Side-chain edits to a nanobody against a GIY-YIG nuclease family protein

The target is a GIY-YIG nuclease family protein, or possibly one domain of it. Its site comprises one face of a helix, the neighbouring strands and the adjoining loops.

Target sequence: MTDKRLLKQQYLETKTRAGVYMIRNRVTGRVLVAGAGDAQGALNRHRFELRQGSHRNRLLRQDWLSHGETSFTFEVLDMVKPGADTAADITRELADLLVLWRQEIPCHGALDYEPDRSAP

Starting nanobody: QVKLEESGGGSVQAGGSLRLSCAASGHISSIYIMGWFRQVPGKEREGVARITSHNGFTWYADSVRDRFTISQDNAKNTVYLQMNSLKLEDTAIYYCTLVSVVRGGGRHTVSVWGQGTQVTVSS

In silico complex, binder last:
Amino acid sequence: MTDKRLLKQQYLETKTRAGVYMIRNRVTGRVLVAGAGDAQGALNRHRFELRQGSHRNRLLRQDWLSHGETSFTFEVLDMVKPGADTAADITRELADLLVLWRQEIPCHGALDYEPDRSAP
Amino acid sequence: QVKLEESGGGSVQAGGSLRLSCAASGHISSIYIMGWFRQVPGKEREGVARITSHNGFTWYADSVRDRFTISQDNAKNTVYLQMNSLKLEDTAIYYCTLVSVVRGGGRHTVSVWGQGTQVTVSS
């Protein structure tokens, strides 16, 4: 039987990186505002995939090729508070932060790199 | 239920500085975003700056980035907007806002708006 205290400890240590991040193109005004279990890691992977030409988001790739890397910013917007104790708590707080930040940043419709994300 | 008290507006010459304040009172959730929108008459409101209550992370509109700084004093539930190197196009009504999440019947947000503070930049 797996030690539930050990699993909880490992989970709590990883949660310190959960957060909301933003990729923004200064030329087009388009943004990607998203959540991840490792916000900085997600940004690093996006940047790597864009540099390699393998990024799956077509609109983001098009803007990258058209306007170059220097037209983009990569930022962590917010992080899950360290006091969250369970995977469910972290998931819930991340969802709350994402809803708040997507409302507070102009990132909808034509400005959104992922316009299909809210579809069921 | 939540009330916002704004101060610090006024008139200044281009290149000058102003500092806006916004104090929140009432029942405030543990996680919220405070900040400012601004509106030039006849145009849509524009988000200016945002700060989260628990981590102090910030966002700025491109038009004000590097000139405006948002900060907070959580002991007083107060945020500040330091506006430096002011330009004529910064003339607007500045509205303090607070937004939080509620989860009754689904996840949604509740926003509170201040009365607005006039900022006028002249040459």

Residues are numbered sequentially along each chain, not by an antibody scheme. Every structure here is computed, and every gain, loss or lack of change is an estimate rather than a measurement. All edits are to the nanobody, and each variant is made from and compared with the running best, initially the starting design.

Phe57Ile, in CDR2, is predicted to bind worse. The phenylalanine lies along target Val76, Leu77, Asp78 and Met79, whereas isoleucine reaches only Asp78. Binder His54 gains a backbone hydrogen bond to target Lys81, but binder Arg50 and Trp59 lose contact with target Trp101 and Pro106, respectively. A short, branched side chain probably covers this strand less well than a flat ring.

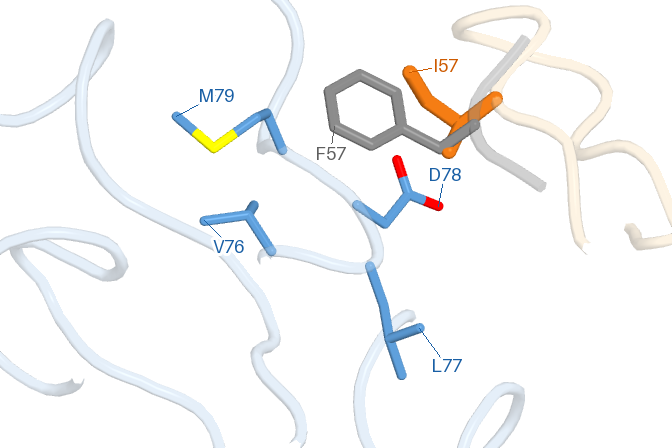
Phe57Ile beside target Val76 to Met79, with the old side chain in gray, the new one in orange and target residues in blue. Dashes in these pictures mark polar contacts in a single prediction; the text counts only contacts that most of the models share.

With Ser100Thr + Val101Gly, in CDR3, computed binding goes down sharply. Binder Ser100 only grazes target Leu100, while binder Val101 rests against target Asp96 and Leu100. The variant cannot be placed reliably, so its contacts are unknown. Glycine removes a nonpolar side chain and may loosen the loop, but the two edits cannot be judged separately.

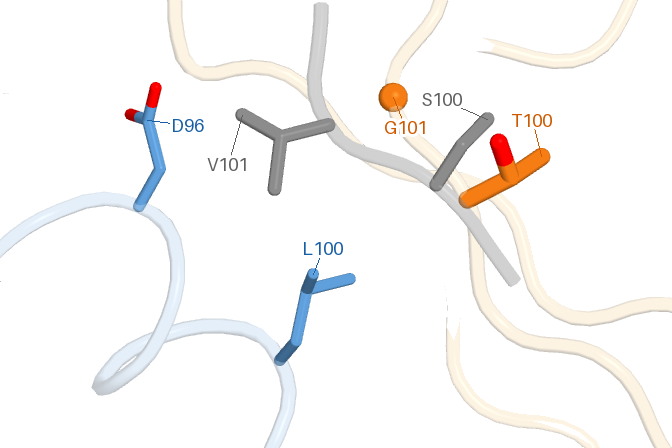
Ser100Thr + Val101Gly with target Asp96 and Leu100.

Phe57Pro + Ser111Gly is predicted to bind far worse, and its position on the target is uncertain. The pair removes both the ring along the target strand and the CDR3 hydroxyl that hydrogen-bonds to target Gln103. Proline may also distort CDR2, and either edit could be responsible.

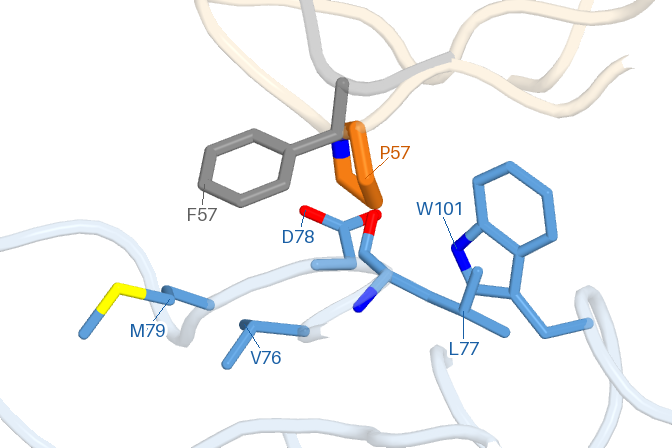
Phe57Pro with target Val76 to Met79 and Trp101, the variant laid onto the earlier design's pose.

Thr58Leu lowers computed binding. This CDR2 threonine makes only marginal contact with target Trp101, and the leucine variant has no dependable pose. The contacts do not explain the loss.

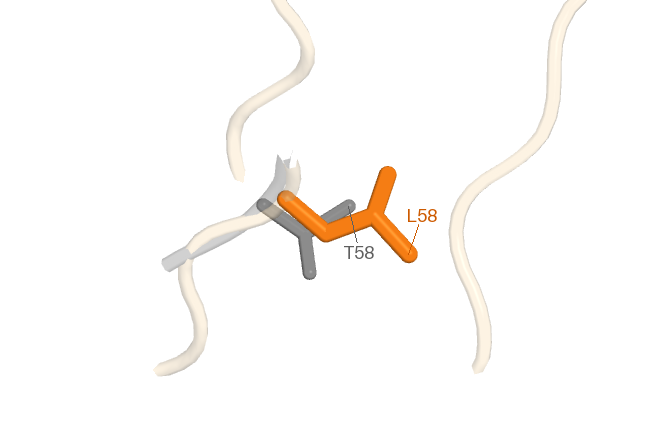
Thr58Leu, with no target residue close enough to be drawn.

For Thr52Val, predicted binding falls steeply. The CDR2 threonine sits against target Asp78 and Trp101, and no trustworthy complex emerges with valine. Since valine has nearly the same shape, with a methyl in place of the hydroxyl, the likely problem is the loss of a polar group beside the aspartate.

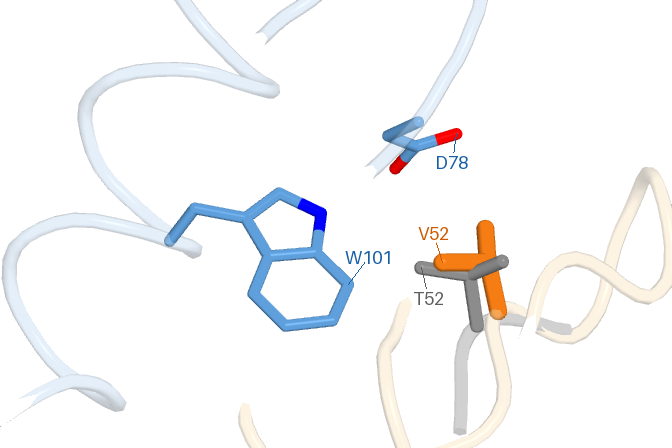
Thr52Val with target Asp78 and Trp101.

Thr97Ile is predicted to bind worse. The threonine, at the base of CDR3, just brushes target Glu104, and the variant's placement is unresolved. A larger nonpolar group may suit this acidic neighbour poorly, though so slight a contact is weak evidence.

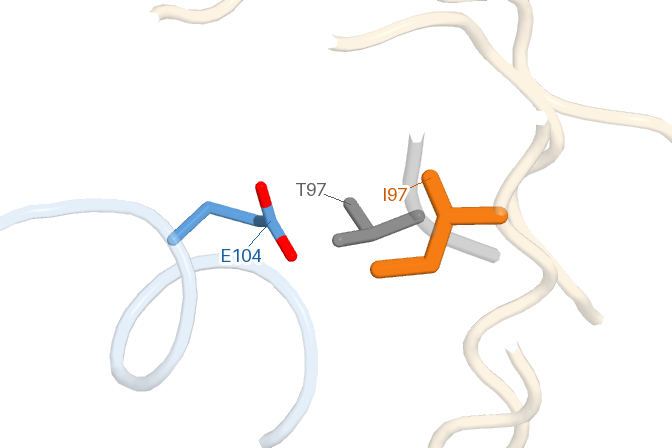
Thr97Ile with target Glu104.

Computed binding also goes down with Phe57Trp. Tryptophan keeps an aromatic surface where phenylalanine meets target Val76 to Met79, yet gives no reliable pose. Taken with the isoleucine result, this suggests that the position needs a particular size and shape of ring, and not simply hydrophobic bulk.

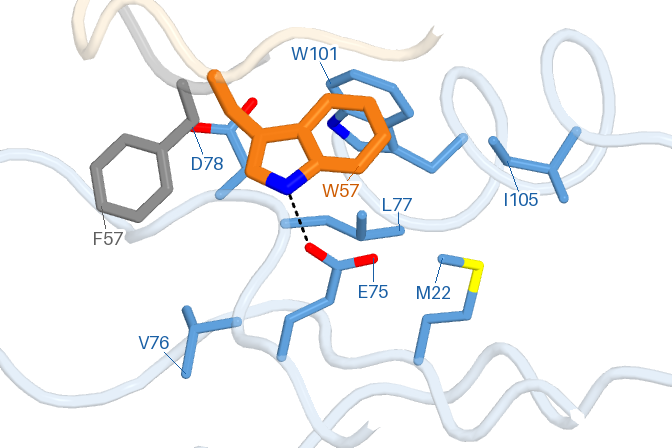
Phe57Trp with target Met22, Glu75 to Asp78, Trp101 and Ile105.

Thr52Lys + Phe57Tyr is predicted to bind much worse, with no settled arrangement on the target. Lysine could in principle pair with target Asp78, but it may be too long for the space threonine occupies beside target Trp101. The tyrosine adds a hydroxyl to the ring along the strand, and this variant alone cannot apportion the loss.

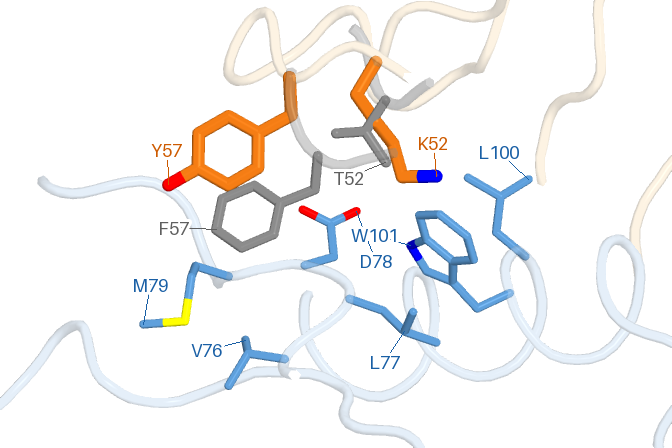
Thr52Lys + Phe57Tyr with target Val76 to Met79, Leu100 and Trp101.

With Ile31Leu, in CDR1, computed binding goes up. Isoleucine touches target Glu93, whereas leucine lies against target Leu97 and Leu100. Moving the branch one carbon outward apparently gives the side chain nonpolar partners in place of a charged one, enough to outweigh the lost hydrogen bond from binder Asn55 to target Asp78. This variant becomes the running best.

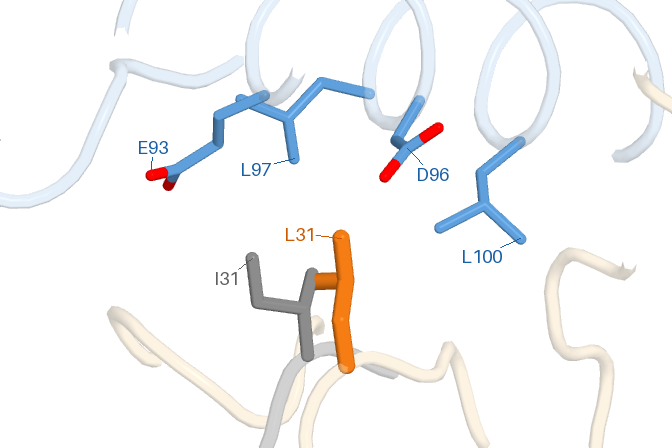
Ile31Leu with target Glu93, Asp96, Leu97 and Leu100.

Trp59Leu + Val99Leu brings a large drop in predicted binding. In CDR2, the tryptophan spans target Leu77, Trp101, Ile105 and Pro106, of which leucine retains only Ile105. In CDR3, the new Leu99 keeps the valine's contacts with target Leu100 and Glu104 and adds Gln103, while binder Thr109 loses touch with target Val99. Uncovering the hydrophobic patch beneath the tryptophan is the more plausible cause, although neither edit is tested alone.

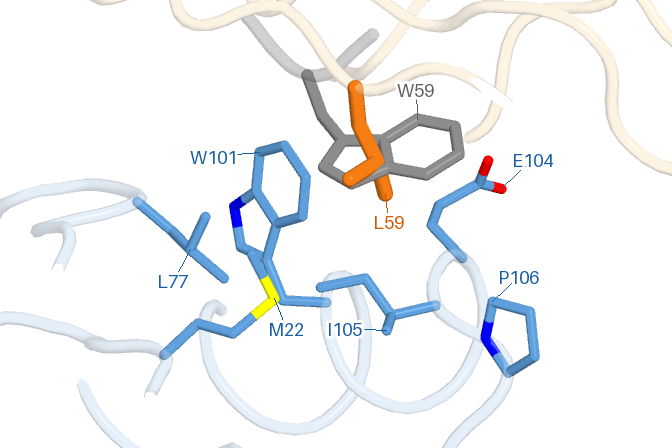
Trp59Leu with target Met22, Leu77, Trp101 and Glu104 to Pro106.

Ser29Asp leaves computed binding about the same. Neither side chain at this CDR1 position makes a persistent contact with the target, so the added charge presumably has little to act on. The edit is not kept.

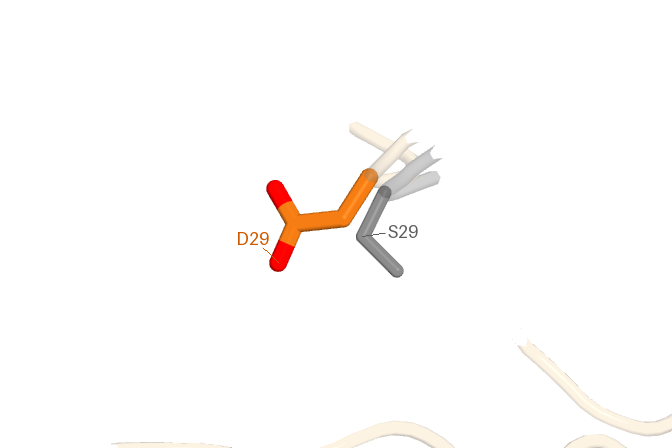
Ser29Asp, with no target residue near enough to be shown.

Ile33Asn is predicted to bind far worse. The CDR1 isoleucine nestles against target Leu100, Trp101 and Glu104, and the asparagine variant cannot be positioned with confidence. An amide of similar size is probably a poor substitute because it would give up hydrogen bonds to water to sit against largely nonpolar groups.

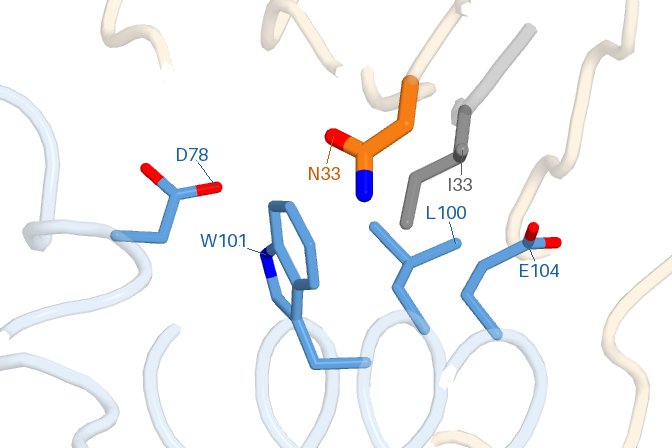
Ile33Asn with target Asp78, Leu100, Trp101 and Glu104.

Under Ile33Trp + Phe57Lys, computed binding falls greatly and the pose is again uncertain. Tryptophan may crowd the helix face that isoleucine fits, while lysine replaces the ring against target Leu77, Asp78 and Met79 with a flexible, charged chain. Their separate effects are unknown.

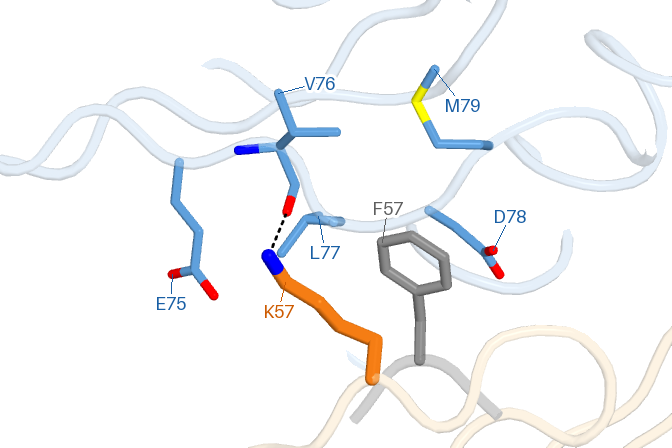
Phe57Lys with target Glu75 to Met79.

Phe57Tyr on its own makes no appreciable difference to predicted binding. Tyrosine keeps the contacts with target Leu77, Asp78 and Met79, and binder His54 gains a hydrogen bond to Asp78. A six-membered ring thus seems to suit the strand with or without a hydroxyl. This points to the lysine in Thr52Lys + Phe57Tyr as the cause of that loss, although that variant lacked Ile31Leu. The running best keeps phenylalanine.

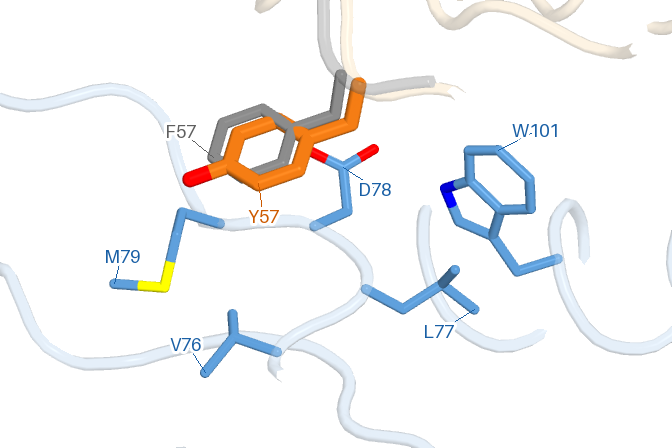
Phe57Tyr with target Val76 to Met79 and Trp101.

Asn55Leu, in CDR2, is predicted to bind far better. The asparagine hydrogen-bonds to the backbone of target Met79; leucine gives up that bond and lies against Met79 and target Lys81, while binder His54 gains a hydrogen bond to target Asp78. Methionine and the hydrocarbon stem of lysine both offer nonpolar surface, and covering it may be worth more than a hydrogen bond that water can replace. The edit joins Ile31Leu in the running best.

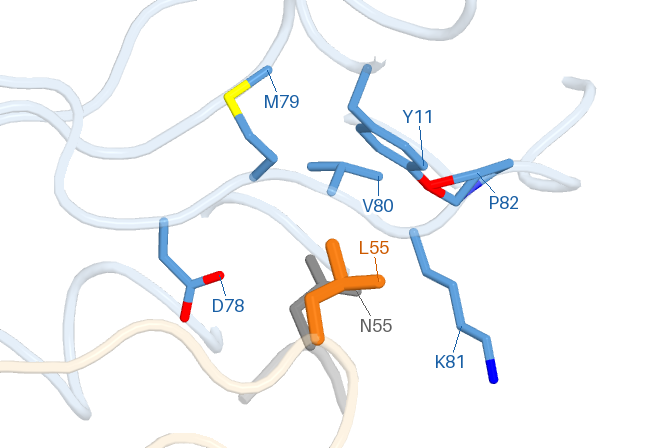
Asn55Leu with target Tyr11 and Asp78 to Pro82.

Arg50Phe + Val110Tyr raises computed binding. In CDR2, phenylalanine preserves the arginine's contacts with target Trp101 and Glu104 but forfeits the salt bridge to Glu104. Position 110, in CDR3, has no lasting target contact as either residue. Elsewhere, binder Trp59 gains contact with target Leu77, binder Thr109 gains a hydrogen bond to target Gln103 while leaving Leu100, and binder Arg103 moves off target Arg92. A ring beside target Trp101 may compensate for the salt bridge, but an indirect effect of the tyrosine cannot be excluded. Both edits are carried forward.

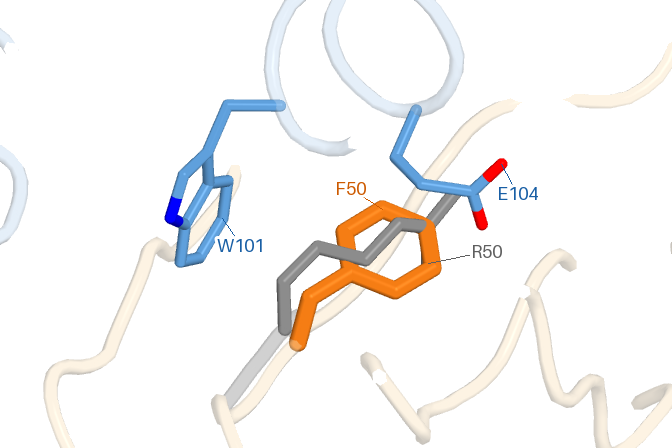
Arg50Phe with target Trp101 and Glu104.

With Gly105Tyr, predicted binding is essentially unchanged. This CDR3 position forms no stable contact with the target before or after the edit, so the ring apparently adds nothing to the interface. The running best stands.

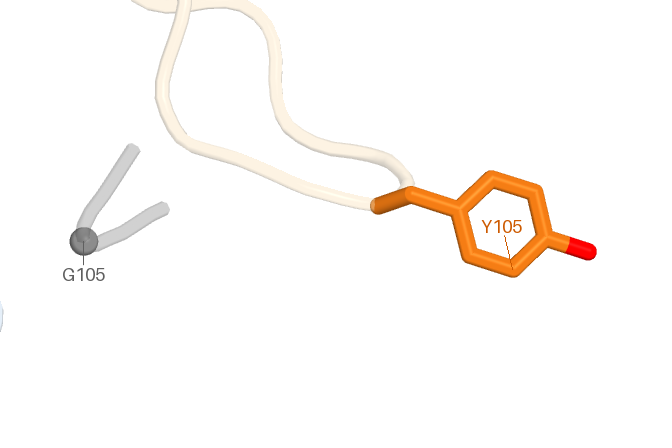
Gly105Tyr, with the old binder laid onto the new pose and no target residue close enough to be drawn.

The best design overall carries Ile31Leu + Arg50Phe + Asn55Leu + Val110Tyr. It is predicted to bind far better than the starting nanobody, and its interface is modelled with confidence.

Final nanobody: QVKLEESGGGSVQAGGSLRLSCAASGHISSLYIMGWFRQVPGKEREGVAFITSHLGFTWYADSVRDRFTISQDNAKNTVYLQMNSLKLEDTAIYYCTLVSVVRGGGRHTYSVWGQGTQVTVSS

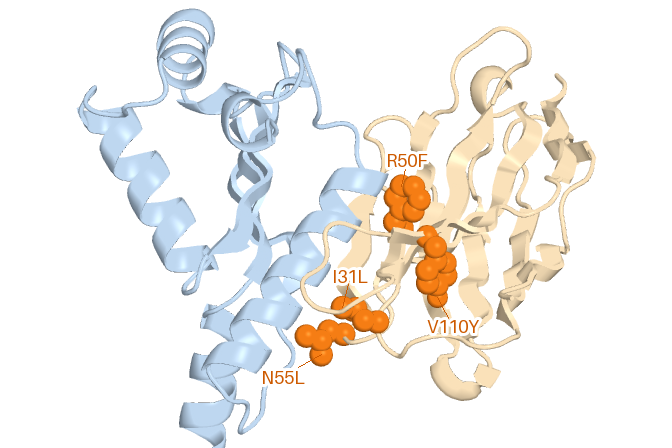
The final complex, with the target in pale blue, the binder in pale orange and the side chains that differ from the start as orange spheres.

Against this target, the predictions favor well-fitted nonpolar side chains over the helix face formed by Leu97, Leu100 and Trp101. On the binder, that means leucine at 31, isoleucine at 33 and valine at 99 and 101, with phenylalanine at 50, accompanied here by tyrosine at 110. Tryptophan at 59 covers the hydrophobic patch around target Leu77, Trp101 and Ile105. Along the target's strand and following loop, the predictions favor phenylalanine or tyrosine at binder position 57 and leucine at 55, which finally reaches target Met79, Lys81 and Pro82.

Polar groups are favored where they have specific partners. In the final model, binder Thr52 and His54 hydrogen-bond to target Asp78, binder Thr109 and Ser111 hydrogen-bond to target Gln103, and binder Asp62 forms a salt bridge with target Arg24, though of these only Thr52 is edited in isolation. The predictions argue against removing the hydroxyl at 52, placing a polar amide at 33, using a branched chain or a larger ring at 57, and putting larger aliphatic residues at 58 or 97. The edits at 29 and 105, which lack lasting target contacts, offer no predicted gain.